Antibody recognition of a lysine-bearing loop in a metallo-beta-lactamase domain

A lysine in a loop just beyond a short helix is the most distinctive residue of this site, which belongs to a bacterial metallo-beta-lactamase domain-containing protein. The binder is an antibody Fv. All structures and binding outcomes described here come from computation, not measurement.

Target sequence: MLSIKPIKALSDNYIWLVTTNEGSIVIDPGESKQIIDLVKSNEIDLEGILITHHHYDHTNGIEEILKYKKVEVFGPKK

Starting antibody: VH: EVQLVESGGGLVQPGGSLRLSCEASEITLRKYLMNWVRQAPGKGLEWVSIIYRRGQTNYADSVKGRFTISRDNSKNTMYLQMNSLRAEDTAVYYCARDDDYPGIKFWGQGTLVTVSS VL: QSVLTQPPSVSAAPGQKVTISCSGSSSNIEDNDVSWYQQLPGTAPKLLIYDDDKRLSGIPDRFSGSKSGTSATLGITGLQTGDEADYYCGTFLVKLRKYVFGGGTKLTVL

In silico complex, binder last:
């Protein structure tokens, strides 16, 4: 029941999509469009966002996703 | 149709406590973000608190440390525990369902809390 | 004091047009989506406009929203006496995970 898929971002970084039977978490979304499209089409049930870096080169996507769907954001303690 | 029904309002003295309840029909509350929004008599809307589907919460600065939002999924009910009440907490308290994309689409009819000596 | 500033009142005759402004900052109005709510006397608020300019299903097209920089505007044309209400702008501050509302505008239809 665990799926881990890469989504190639325009910034040449990968956005990682982790899916379980309880929904999907995106990791370090540097951009939002592909994630938002998947949510709109009901291909994923977005449950949260995981941030793995102190300095968020990937933060632009987080704000856009959260404008569309308010999910919990998890990350390293600063 | 979706209905949100608040209860538990009433008259309480300053420093007292109340617990508000919000029961939902025709929806499962755990699937939504839920908010409390209050309105003092003759005044505007003031956001109070939010609870996320997985239980993260946030509060307005004016109530932080005194109010606690919670949800009991087995009863399909959201709560607002209000402690150390002050006169400025006097308001109608609305339970509100947050439909992420369009925002706060569904509102209850409110329950009045009066904090007075 | 609300961080989103609205005029306290506006008025116009039936059939006329009004606009209601909501002034804020880059951290609220500019950076986040703006919604507008109608509150008829004695009732709960009702969502009219979301995402700055989108009408909720069932809202007449004489209600419109727009945003420019740090200011948002609700437009109402063809005013009817039933439009007499309080109107609030609001936004969810994504970075702070909280809602803020404007102070409200009372619309009187004369």
């Amino acid at each position: 029941m665990l799926s881990i898929k890469p989504i190639k971002a325009l910034s040449d970084n990968y956005i990682w999509l982790v899916t379980t039977n309880e929904g999907s978490i995106v990791i370090d979304p540097g951009e939002s469009k592909q994630i938002i499209d998947l949510v709109k089409s009901n291909e994923i049930d977005l449950e949260g966002i995981l941030i793995t870096h102190h300095h968020y080169d990937h933060t632009n996507g987080i704000e856009e996703i959260l404008k569309y769907k308010k999910v919990e954001v998890f990350g390293p303690k600063k | 149709e979706v209905q949100l029904v608040e209860s538990g309002g009433g008259l309480v003295q300053p420093g007292g406590s109340l617990r508000l309840s919000c029961e939902a029909s025709e929806i499962t509350l755990r699937k939504y973000l839920m908010n409390w929004v209050r309105q003092a008599p003759g005044k505007g809307l003031e956001w109070v608190s939010i609870i996320y589907r997985r239980g993260q919460t946030n509060y307005a600065d004016s109530v932080k440390g005194r109010f606690t939002i919670s949800r009991d999924n087995s009863k399909n009910t959201m709560y607002l525990q209000m402690n150390s009440l002050r006169a400025e907490d006097t308001a109608v308290y609305y339970c509100a369902r947050d439909d992420d994309y369009p925002g706060i689409k569904f509102w209850g009819q409110g329950t009045l809390v009066t904090v007075s000596s | 004091q609300s961080v989103l500033t609205q005029p306290p009142s506006v008025s116009a005759a039936p059939g006329q047009k009004v606009t209601i402004s909501c002034s804020g900052s880059s951290s609220n109005i500019e950076d986040n989506d703006v919604s507008w709510y109608q509150q008829l006397p004695g009732t709960a608020p009702k969502l009219l406009i979301y995402d700055d300019d989108k009408r909720l299903s069932g809202i007449p097209d004489r209600f419109s929203g727009s945003k420019s920089g740090t200011s948002a505007t609700l437009g109402i044309t063809g005013l009817q006496t039933g439009d007499e209400a309080d109107y609030y702008c609001g936004t969810f501050l994504v970075k702070l995970r909280k809602y803020v509302f404007g102070g409200g505008t009372k619309l009187t239809v004369l």

Numbering runs sequentially along each chain, without an antibody scheme. Binder residues are marked HC (heavy chain) or LC (light chain), and unmarked residues are the target's. The lysine is K70, in a loop running from K69 to E72, while E63, L66, K67 and Y68 lie on the preceding helix.

The first design makes the mutation HC L33→F in CDR-H1, where the leucine rests against K70. Predicted affinity turns out far lower than that of the starting antibody. No reliable bound arrangement emerges, so the cause is uncertain, but a rigid ring may be too bulky beside the lysine.

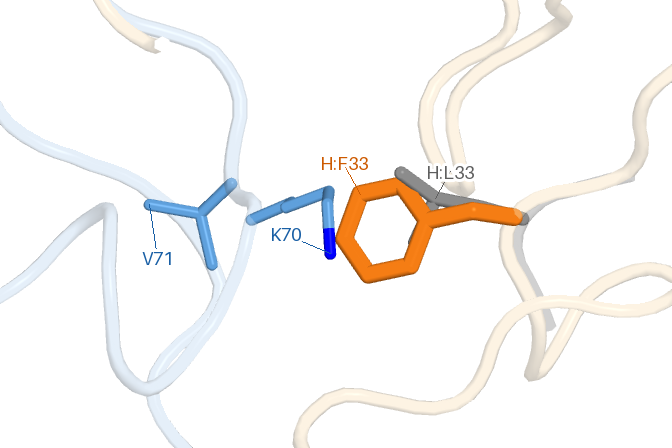
HC L33→F overlaid on the earlier pose near K70 and V71, with the old side chain gray, the new one orange and target residues blue. Each close-up shows one of several predicted models, with close polar atoms joined by dashes; the text counts only contacts that most of the models share.

LC Y99→N replaces a CDR-L3 tyrosine that only grazes K70. Set against the starting antibody, this variant is a weaker predicted binder. The asparagine makes no lasting contact, and although LC R97 gains a hydrogen bond to the V71 backbone, the main chain of HC D100 loses its bond to K70. The ring may help shape the lysine's surroundings.

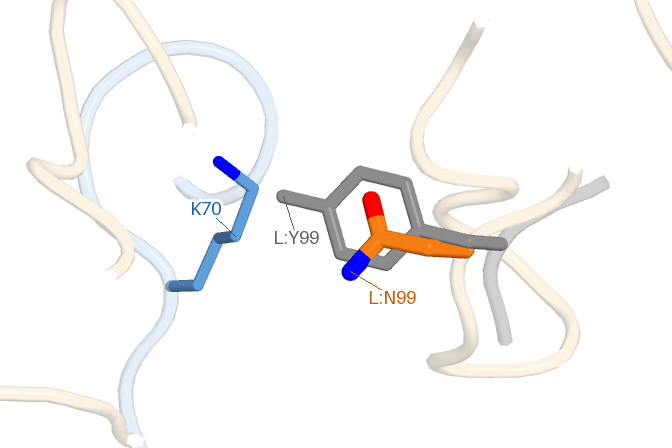
LC Y99→N beside K70.

The next design combines HC R53→I, HC D98→E and LC Y99→F. The arginine, in CDR-H2, lies near the like-charged K69, the aspartate, in CDR-H3, forms a salt bridge with K70, and the tyrosine brushes that lysine. Predicted affinity decreases sharply, and the model finds no convincing complex. A longer acid may misplace the salt bridge, though the three effects cannot be separated.

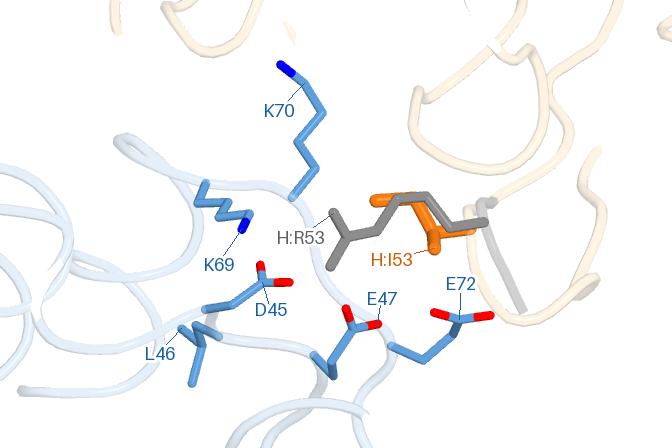
HC R53→I overlaid on the earlier pose near E47, K69 and K70.

HC Y52→I, HC D100→E and HC Y101→I come together. HC Y52 lies along K70, V71 and E72, HC D100 touches K69 and hydrogen-bonds with K70, and HC Y101 leans on Y68. The result is a large predicted loss, with no dependable pose. Losing two broad rings or lengthening the acid could each spoil the fit.

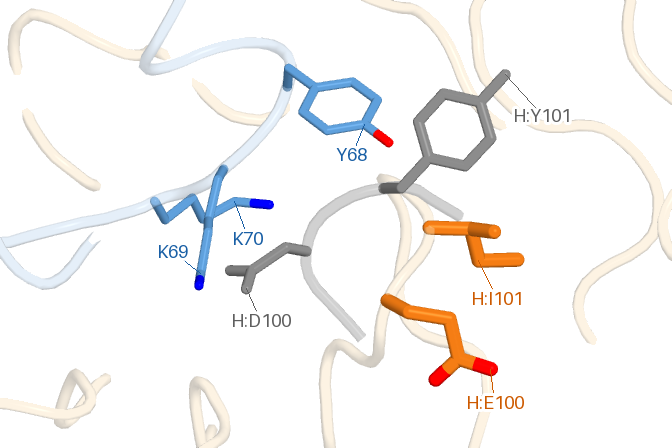
HC D100→E and HC Y101→I overlaid on the earlier pose near Y68, K69 and K70.

HC Y52→K, HC D98→K and LC K95→N alter two neighbors of K70 and the CDR-L3 lysine that pairs with E63. This variant is expected to associate much less readily than the starting antibody, and its placement is unresolved. Repulsion is plausible, since two positive charges arrive beside K70 as two salt bridges are removed.

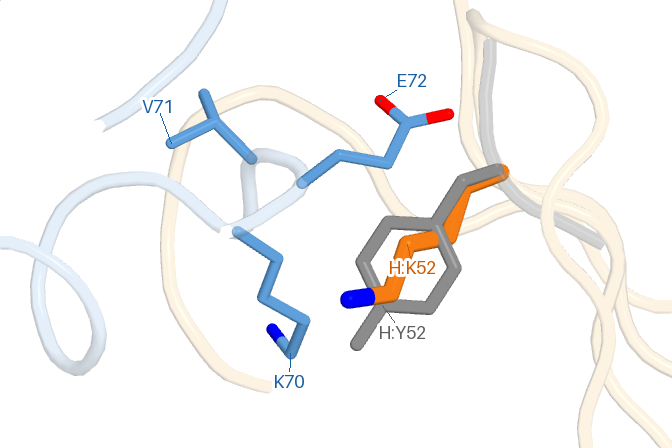
HC Y52→K overlaid on the earlier pose near K70, V71 and E72.

Another design joins HC R53→N, near K69, and HC D98→T, at the K70 salt bridge, with LC D31→G in CDR-L1, whose main chain hydrogen-bonds to K67. Computed affinity turns out far lower, without a trustworthy pose. Threonine cannot balance the lysine's charge and glycine may loosen its loop, but neither is tested alone.

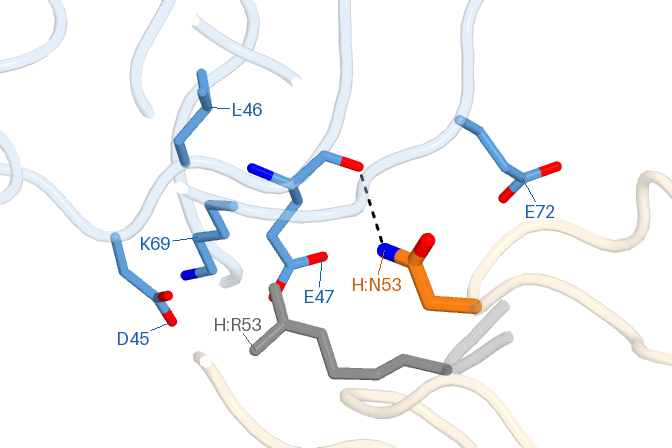
HC R53→N near E47, K69 and E72.

LC D33→F replaces a CDR-L1 aspartate that scarcely reaches K67. Set against the starting antibody, the variant is a stronger predicted binder and becomes the best design so far. The ring lies against K67 and Y68, and HC R53 gains contact with E47. A lysine's hydrocarbon stem and a tyrosine ring offer nonpolar surface, which phenylalanine probably covers better than a short acid.

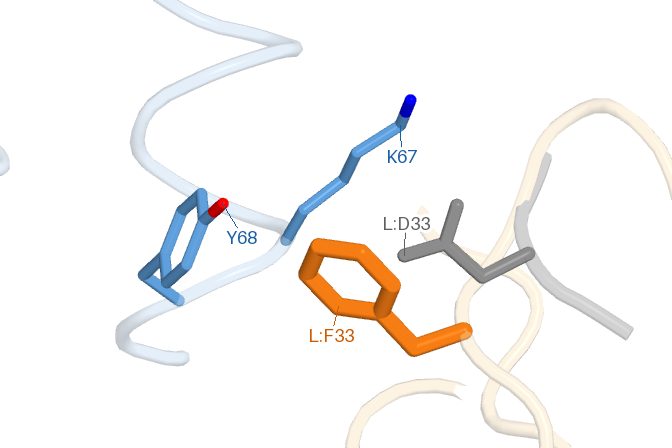
LC D33→F beside K67 and Y68.

On this background come HC R54→N, HC D98→W and LC V94→Q. The arginine pairs with E47 and touches E72 and F74, the aspartate pairs with K70, and the valine sits against E63, L66 and K67. Predicted affinity decreases steeply from the best design so far, and no credible complex forms. Two lost salt bridges and a more polar contact with the helix could all contribute.

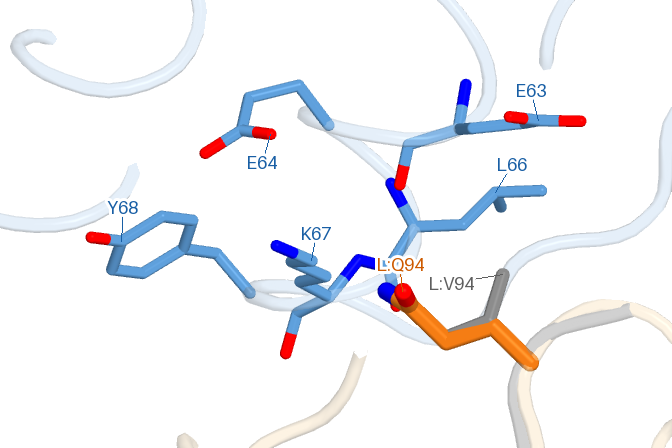
LC V94→Q overlaid on the earlier pose near E63, L66 and K67.

HC D98→I and HC D100→L replace the two acids beside K70, while LC F33→D returns the residue covering K67 and Y68 to aspartate. A large loss is predicted, with no settled pose. The reversal gives up an earlier gain, and the aliphatic side chains probably leave the lysine's charge uncompensated.

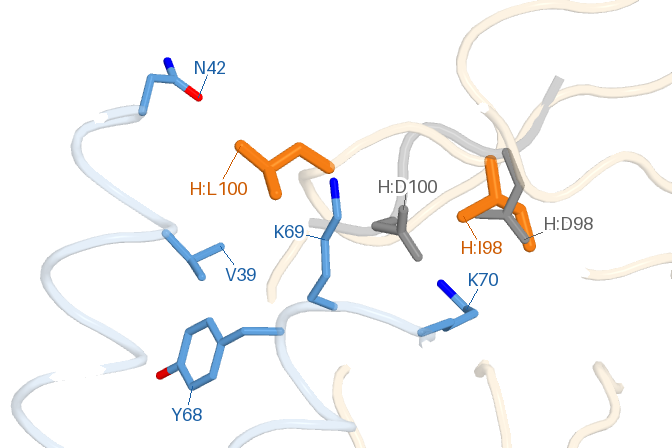
HC D100→L and HC D98→I overlaid on the earlier pose near Y68, K69 and K70.

HC R54→F, HC G55→A and HC D98→N change the partner of E47, a glycine whose main chain bonds to E72, and the partner of K70. The variant is modelled as associating much less readily than the best design so far, and cannot be placed reliably. Asparagine keeps the aspartate's shape without its charge, but the CDR-H2 mutations could equally be responsible.

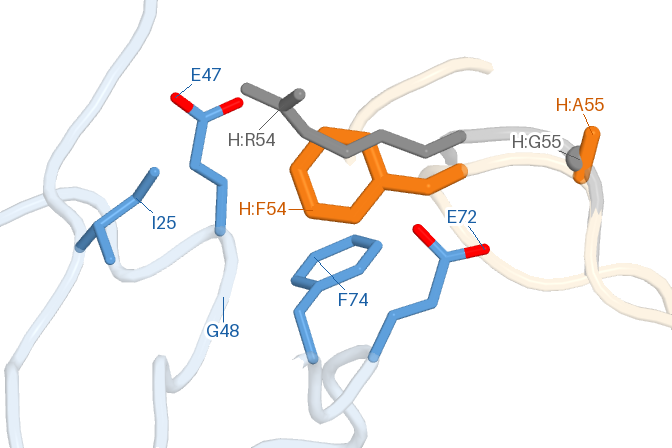
HC R54→F and HC G55→A overlaid on the earlier pose near E47, E72 and F74.

HC D98→Y changes only the aspartate that pairs with K70. Predicted affinity turns out far lower, again with no clear pose. This mutation suffices for the loss, and with the other replacements here, glutamate included, it suggests that both short reach and negative charge matter.

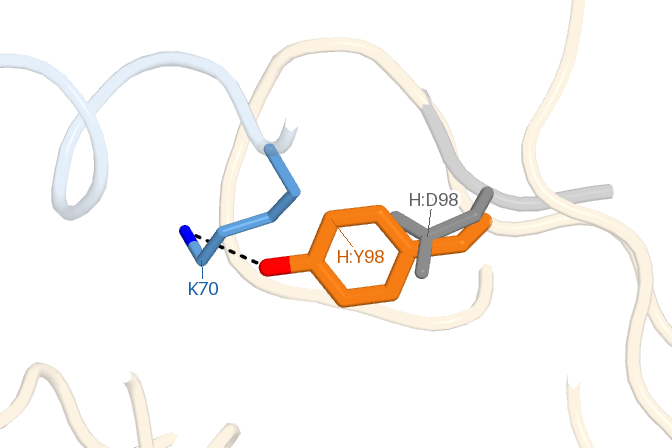
HC D98→Y beside K70.

HC I104→L and HC K105→R, at CDR-H3 positions without lasting target contact, accompany LC F33→I, against K67 and Y68. The variant is a stronger predicted binder and takes over as the best design so far. Isoleucine keeps both contacts, so an aromatic ring seems unnecessary. Salt bridges appear from HC D100 to K70 and from LC D51 to K40, while HC R54 and HC G55 lose their main-chain bonds to E72. No single mutation can be credited.

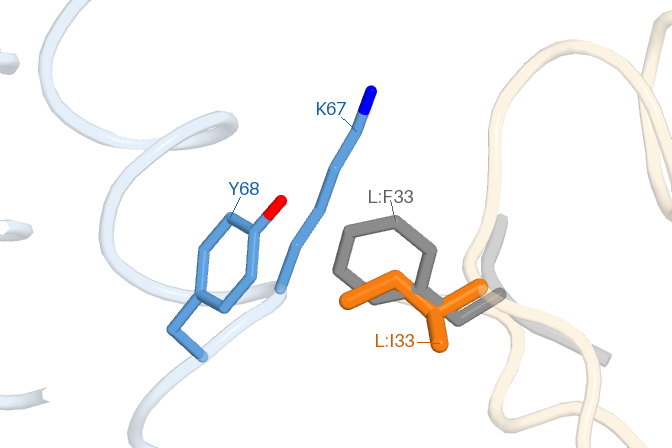
LC F33→I beside K67 and Y68.

LC K95→R replaces a lysine that now touches E63 without a salt bridge. Predicted affinity is roughly maintained, and the mutation is not kept. Arginine does form the bridge, but the cost of shedding water may offset the attraction.

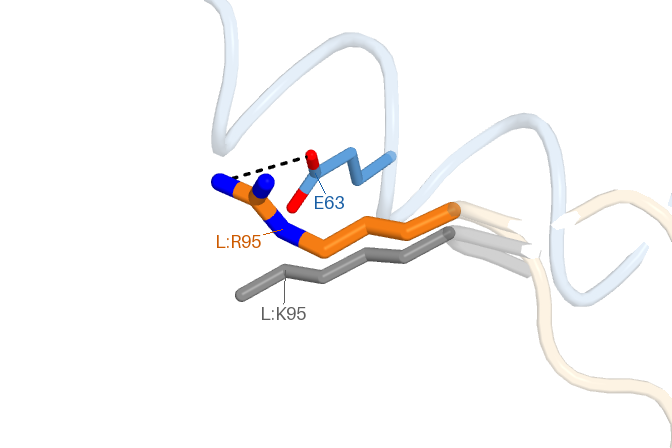
LC K95→R beside E63.

HC L29→I, which has no steady target contact, is combined with LC D31→R, at the main-chain bond to K67, and LC K95→R, against E63. The prediction is near parity, so the best design so far stands. The K67 bond persists, LC R95 pairs with E63 and LC D51 meets Y68. Contacts lost from HC R53 to the E22 backbone and from HC D100 to K70 may cancel these additions.

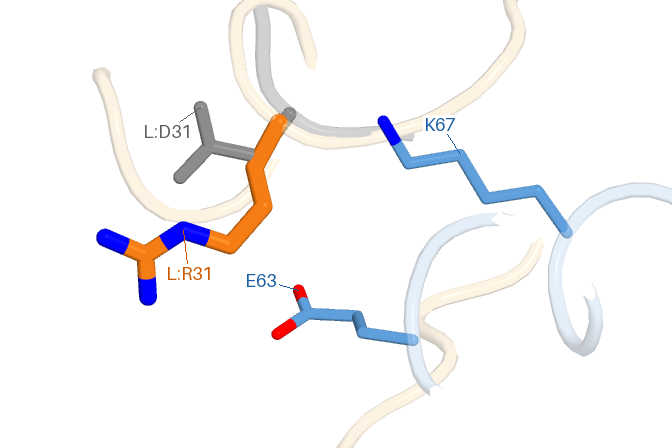
LC D31→R near E63 and K67.

LC D31→R is then made alone, at the residue whose main chain bonds to K67. The variant is expected to associate about as readily as the best design so far and is set aside. The bond survives, as it needs no particular side chain, and the arginine touches E63. Other contacts appear to trade evenly: HC R53 reaches the K70 backbone and LC D51 meets Y68, but CDR-H2 loses links to E22, D45 and E47.

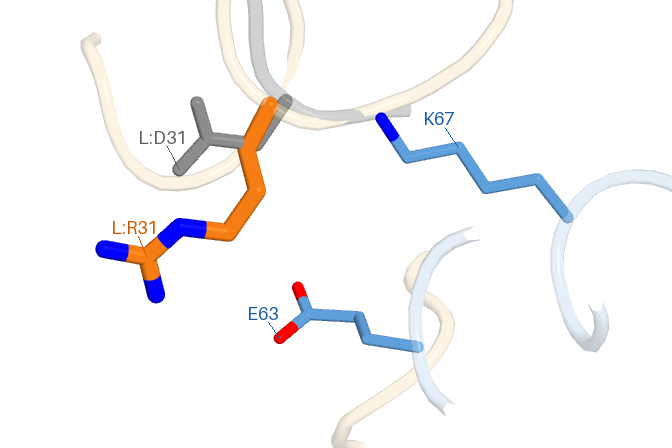
LC D31→R, as a single mutation, near E63 and K67.

HC P102→I in CDR-H3 and LC K54→E in CDR-L2, neither in steady contact with the target, join LC D31→R at the K67 bond. Predicted affinity turns out higher, and all three are kept. LC R31 now forms a salt bridge with E63, and the main chains of HC D100 and HC Y101 gain hydrogen bonds to K70 and the Y68 backbone, respectively. Both contacts with E22 are lost, as is the packing of HC D100 against K70. Since the arginine alone makes little difference, its companions probably matter, perhaps because removing proline lets CDR-H3 adjust.

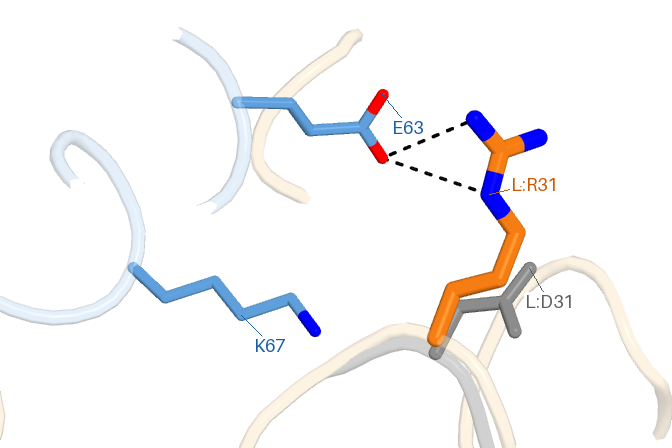
LC D31→R near E63 and K67, in the variant also carrying HC P102→I and LC K54→E.

This design is the best overall, with predicted binding far stronger than at the start, although its modelled interface is only moderately certain. It carries HC P102→I, I104→L and K105→R, with LC D31→R, D33→I and K54→E.

Final antibody: VH: EVQLVESGGGLVQPGGSLRLSCEASEITLRKYLMNWVRQAPGKGLEWVSIIYRRGQTNYADSVKGRFTISRDNSKNTMYLQMNSLRAEDTAVYYCARDDDYIGLRFWGQGTLVTVSS VL: QSVLTQPPSVSAAPGQKVTISCSGSSSNIERNIVSWYQQLPGTAPKLLIYDDDERLSGIPDRFSGSKSGTSATLGITGLQTGDEADYYCGTFLVKLRKYVFGGGTKLTVL

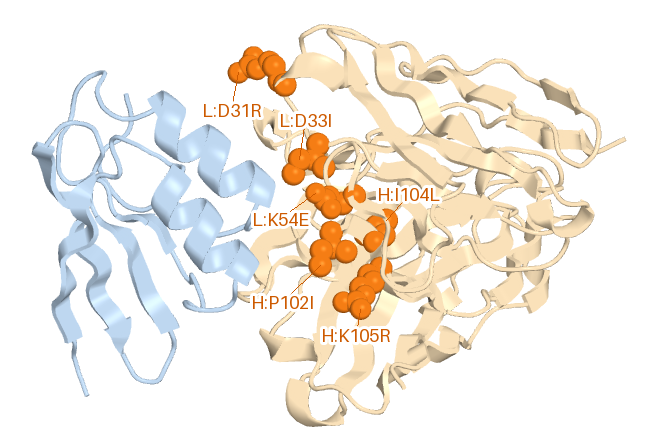
The final complex, with the target pale blue, the binder pale orange and side chains that differ from the start as orange spheres.

The predictions favor a binder that encloses K70, with aspartate at HC 98 for its charge, HC D100 for hydrogen bonds, and HC L33, HC Y52, LC F92 and LC Y99 around it. On the helix, they favor a nonpolar side chain at LC 33 against K67 and Y68, flanked in the model by HC Y101 and LC V94. Complementary charges border the site, with HC R54 at E47, LC R31 at E63 and LC D51 at K40, though an added bridge to E63 does not by itself raise predicted affinity. The changes to avoid are replacing HC D98, putting a ring at HC 33 and shrinking LC Y99 to a small polar residue.